Client: The target is a winged helix-turn-helix transcriptional regulator from Micromonosporaceae: MHSFQRVYDAVRLCGHRWSLEILTALQQGQPMRFTDLLHTISPAPSSKSLNEALRRLQEHGLVGHVEGTEGSRYALTEAGEELLPVLMSFLADLGQWLDTYGDETSQPSANNRTRP

The starting nanobody, numbered sequentially along its chain, is: QVQLQESGGGLVQAGGSLRLSCAASGGTSRIYAMAWFRQAPGKAREFAAGILKRSDWTDYEDSVKGRFTISRDNAKNTMYLQMNSLKPEDTAVYYCAAKVSGDVTLRFTEDNFDYWGKGTQVTVSS

Consultant: Every structure and binding outcome here is predicted rather than measured.

Client: Does W57Y+S101R+T105L make the binder stick better?

Consultant: Yes, predicted binding improves. In the binder's CDR2, Y57 keeps tryptophan's contacts with target P31 and V66 and adds R73. In CDR3, R101 loses serine's hydrogen bond to target E78, while L105 still rests against E67. Binder R30 also gains a salt bridge to E78. No substitution can be credited alone, and all three enter the parent sequence.

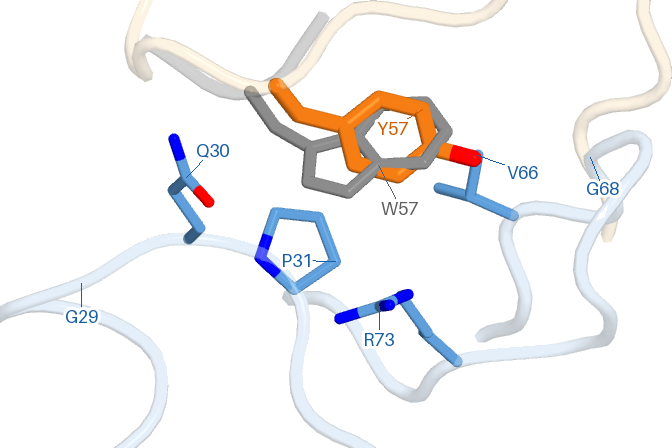
W57Y near target P31, V66 and R73, with the old side chain gray, the new one orange and target residues blue. Each close-up shows one of several predicted models, with close polar atoms joined by dashes; the discussion ignores those that don't recur across predictions.

Client: Does G102N push affinity up or down?

Consultant: Neither, the prediction suggests. Glycine's backbone hydrogen bond to target E78 disappears, and asparagine only grazes L76, T77 and E78. The parent sequence stays.

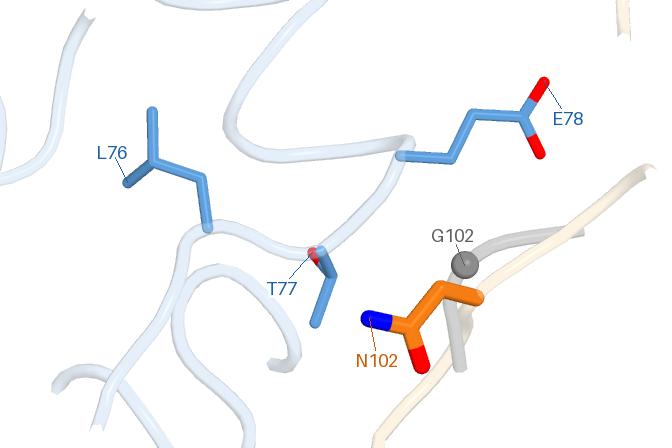
G102N beside target L76, T77 and E78.

Client: Tell me if L105G compromises binding.

Consultant: Yes, modelled binding suffers, so L105 stays. Leucine lies against target E67, whereas glycine merely brushes H65. Removing the side chain probably costs packing and loosens the loop.

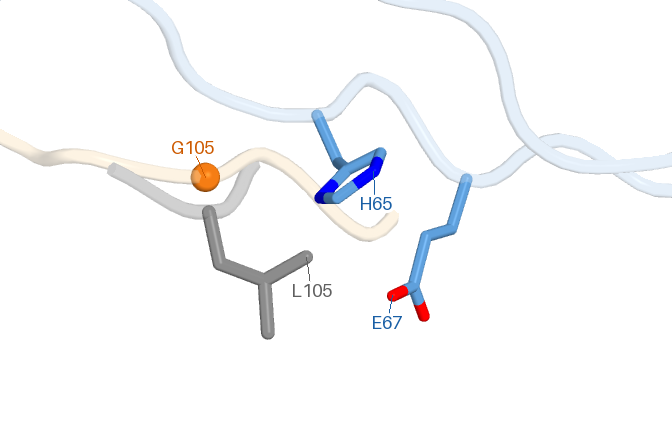
L105G with target H65 and E67.

Client: Does L106Q leave affinity intact?

Consultant: No, predicted affinity drops. Glutamine keeps the backbone hydrogen bonds to target H65 and E67 and the contact with V66, though binder G102 loses its bond to E78. A polar amide probably suits the hydrophobic V66 less well.

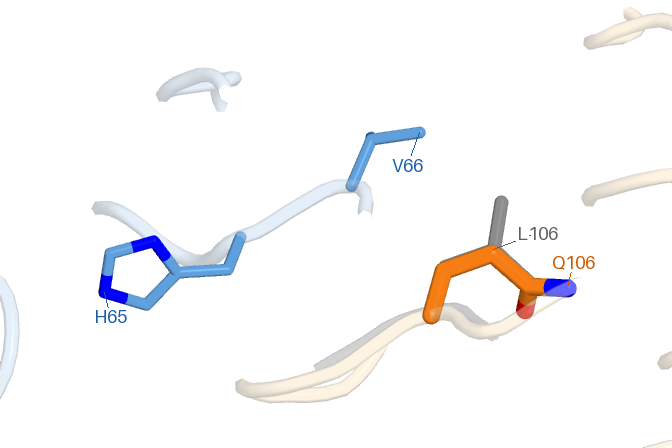
L106Q with target H65 and V66.

Client: Would Y57Q hurt how the binder sticks?

Consultant: Yes, it's predicted to hurt badly. Tyrosine spans target P31, V66 and R73, and with glutamine no reliable binding arrangement emerges. That patch seems to want a broad aromatic ring.

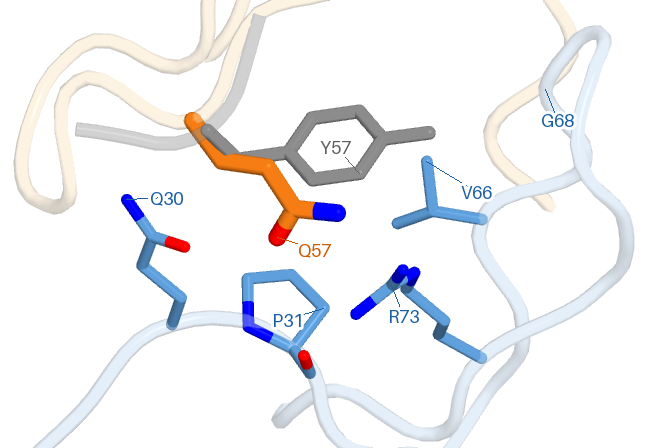
Y57Q overlaid on the parent's pose, near target P31, V66 and R73.

Client: Does G102N+V104G disrupt association?

Consultant: No, computed association improves, and this candidate becomes the parent sequence. G104 retains valine's backbone bond to target H65. N102 keeps glycine's backbone bond to target E78, while also meeting T77 and hydrogen-bonding to the L76 backbone. Since G102N alone changes little, removing valine may give the loop the freedom to seat asparagine.

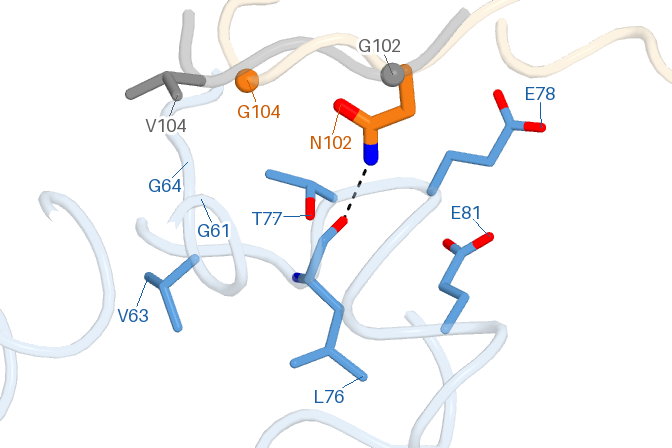
G102N+V104G near target G64, L76, T77 and E78.

Client: Does S55I improve the binder's grip?

Consultant: No, predicted binding is far worse. Serine touches target Q30, and isoleucine reaches G29 and P31 too, but binder L52 loses target P31 and binder Y57 loses R73. The bulkier side chain may displace its neighbors, so extra contact needn't help.

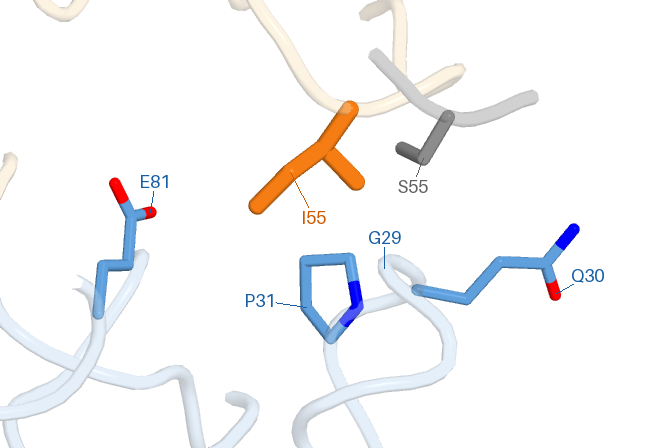
S55I beside target G29, Q30 and P31.

Client: Which way does N102Y move affinity?

Consultant: Down, by prediction. Tyrosine leans on target L76 and T77 and bonds to the H65 backbone, but gives up asparagine's hydrogen bonds to L76 and E78. The ring apparently can't compensate for that polar fit.

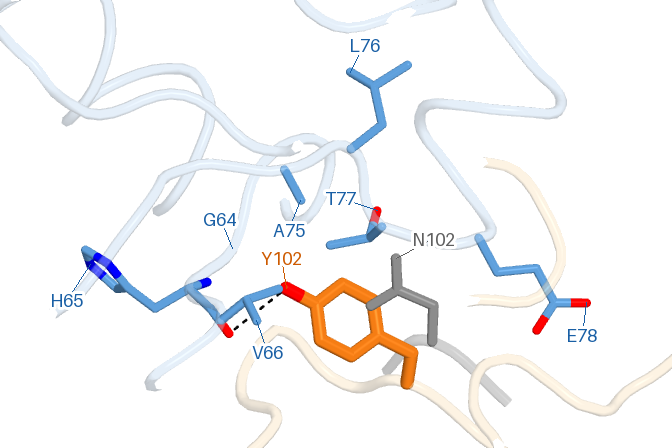
N102Y among target H65, L76, T77 and E78.

Client: Tell me whether S55H+D59Y compromises binding.

Consultant: Yes, severely in the prediction, with no dependable pose. In the parent sequence, S55 meets target Q30, while D59 nestles against target G68 and T69 and hydrogen-bonds to the latter. Larger rings could upset either site, and their effects can't be separated.

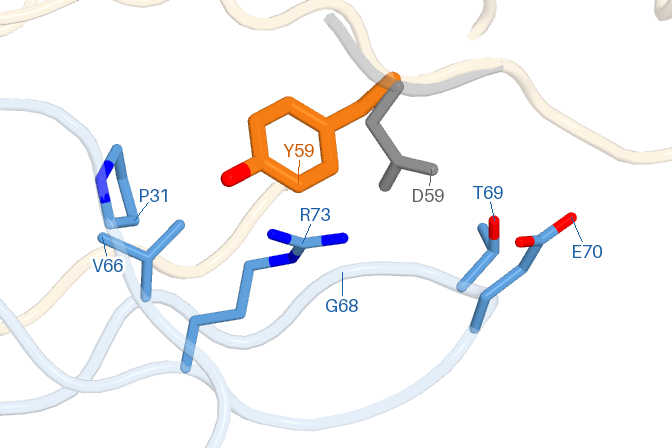
D59Y overlaid on the parent's pose, near target G68, T69 and E70.

Client: Is affinity intact after S55N+N102D+F108R?

Consultant: No, expected affinity falls sharply, and the binder has no convincing placement. The substitutions alter S55 beside target Q30, N102 beside target L76 through E78, and F108, which hardly reaches target E67. Aspartate near E78 might be repelled, but any of the three could be responsible.

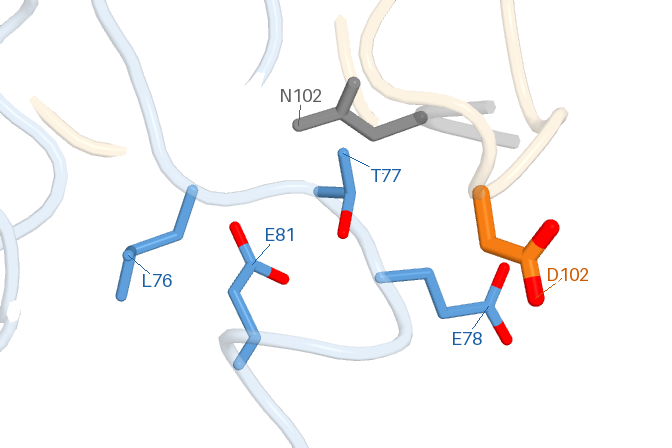
N102D overlaid on the parent's pose, near target L76, T77, E78 and E81.

Client: Would D56P+N102A hurt binding?

Consultant: Yes, it's expected to. Proline contacts target Q30 more closely than aspartate does, but alanine lacks the hydrogen bonds to target L76 and E78. The binder shifts, and its L52, S55 and Y60 lose contacts. Either a stiffer CDR2 or the missing amide could contribute.

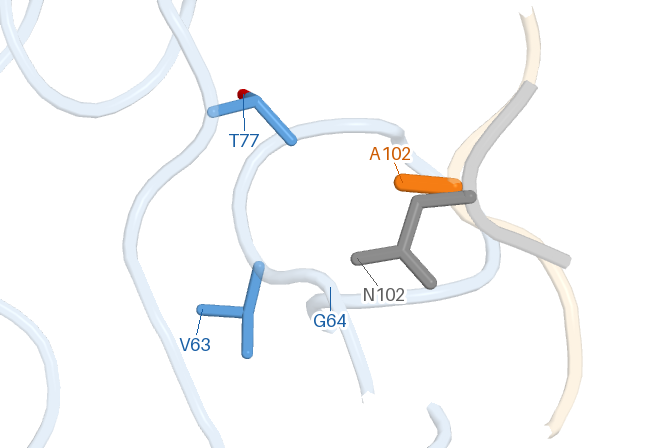
N102A near target V63, G64 and T77, with the old binder laid onto the new pose.

Client: Does L52A disrupt association?

Consultant: Yes, modelled association is much weaker. Leucine sits against target P31, while alanine makes no lasting contact, and binder N102 also loses target L76 and T77. Leucine's hydrophobic reach may help position the wider interface.

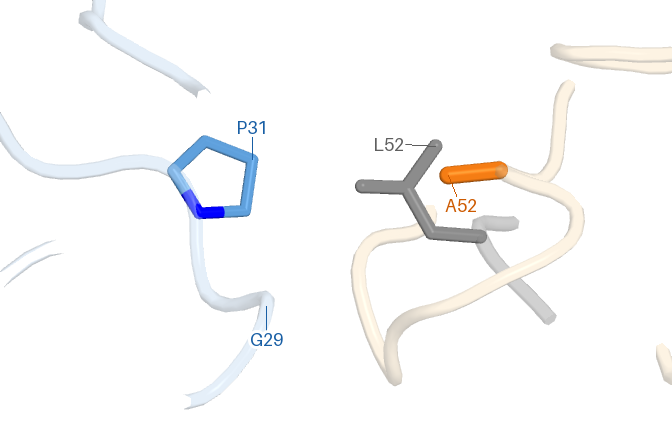
L52A with target G29 and P31.

Client: Does F108S make the binder stick better?

Consultant: No, predicted binding is far worse, with no trustworthy pose. Phenylalanine only skims target E67, so direct contacts don't explain this. It may support CDR3's shape from within the nanobody.

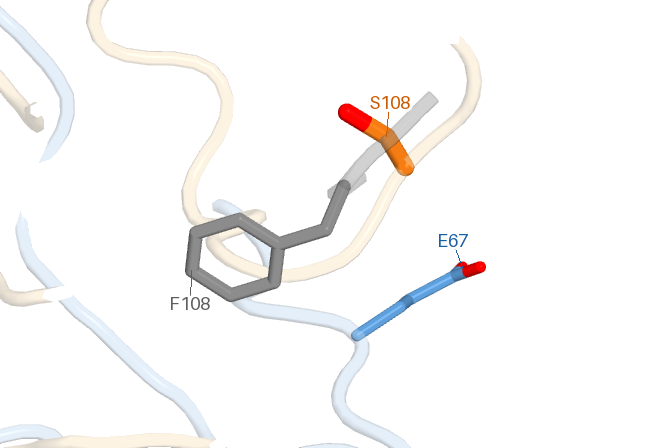
F108S overlaid on the parent's pose, near target E67.

Client: Does N102D+G104Y+L106A send affinity up or down?

Consultant: Far down, as computed. D102 loses asparagine's hold on target L76 through E78. Y104 adds contacts with target G61 and T77, A106 still meets V66, and their backbone bonds persist. Yet the pose shifts, and binder L52, S55 and Y60 lose their former partners. The blame can't be assigned to one substitution.

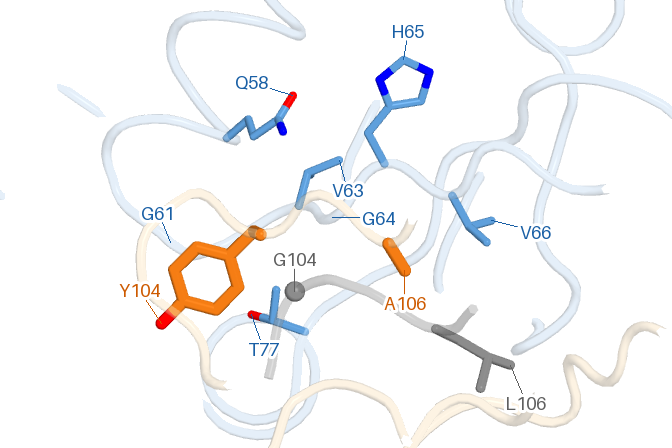
G104Y+L106A near target G61, H65, V66 and T77.

Client: Tell me if L106V compromises binding.

Consultant: It doesn't; predicted binding strengthens, and V106 joins the parent sequence. Valine preserves the backbone bonds to target H65 and E67 and the packing against V66. Binder Y32 now reaches V66 too, and binder R101 settles against E78, although N102 loses its bond to target L76. A compact, beta-branched side chain may favor strand pairing and leave room for Y32.

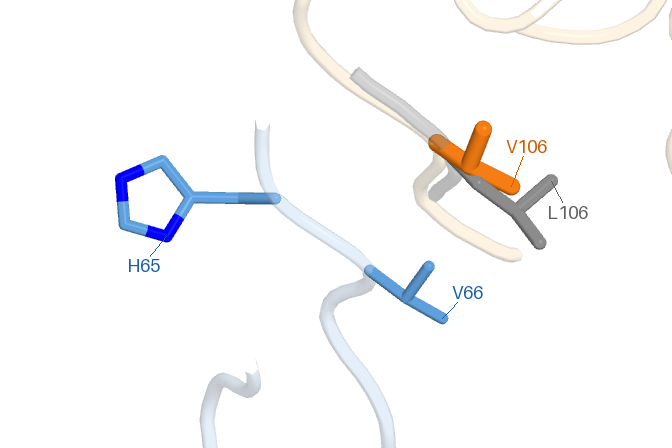
L106V with target H65 and V66.

Client: Does Y32N leave affinity intact?

Consultant: No, predicted affinity drops steeply. This CDR1 tyrosine covers target V66, whereas asparagine only brushes E78. Binder L52 moves from target P31 to V66, and binder R54 loses its salt bridge to E81. The ring probably completes the hydrophobic cluster around V66.

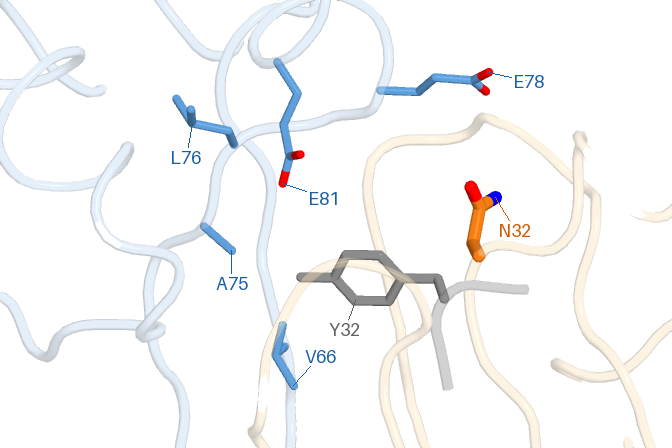
Y32N near target V66, L76 and E78.

Client: Which candidate is best overall?

Consultant: The one carrying W57Y+S101R+G102N+V104G+T105L+L106V. It has a confidently modelled interface and is predicted to bind far better than the start: QVQLQESGGGLVQAGGSLRLSCAASGGTSRIYAMAWFRQAPGKAREFAAGILKRSDYTDYEDSVKGRFTISRDNAKNTMYLQMNSLKPEDTAVYYCAAKVRNDGLVRFTEDNFDYWGKGTQVTVSS

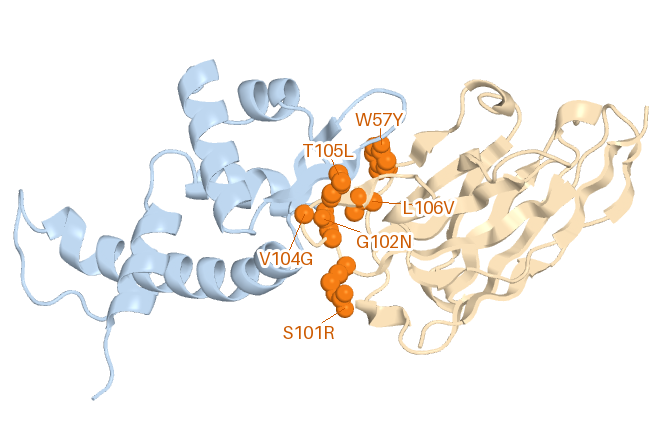
The final complex, with the target pale blue, the binder pale orange and side chains that differ from the start as orange spheres.

Client: What does this target want from a binder?

Consultant: The predictions favor hydrophobic cover over target P31 and V66, supplied by aromatic rings at binder positions 32 and 57, leucine at 52 and valine at 106. Alongside, binder G104 and V106 pair their backbones with target H65 and E67, and L105 rests on E67. Asparagine at 102, accompanied by glycine at 104, fits against target T77 and E78.

Around that core, basic binder residues meet acidic target ones: R30 and R101 with E78, R54 with E81, K65 with E70, and R107 with E67. Binder D59 and Y60 hydrogen-bond to target T69. No candidate isolates the value of these outer contacts.

The predictions argue against polar amides at binder positions 32, 57 and 106, bulky replacements at 55 and 102, and trimming L52 or L105. They also favor keeping F108, however little of the target it touches.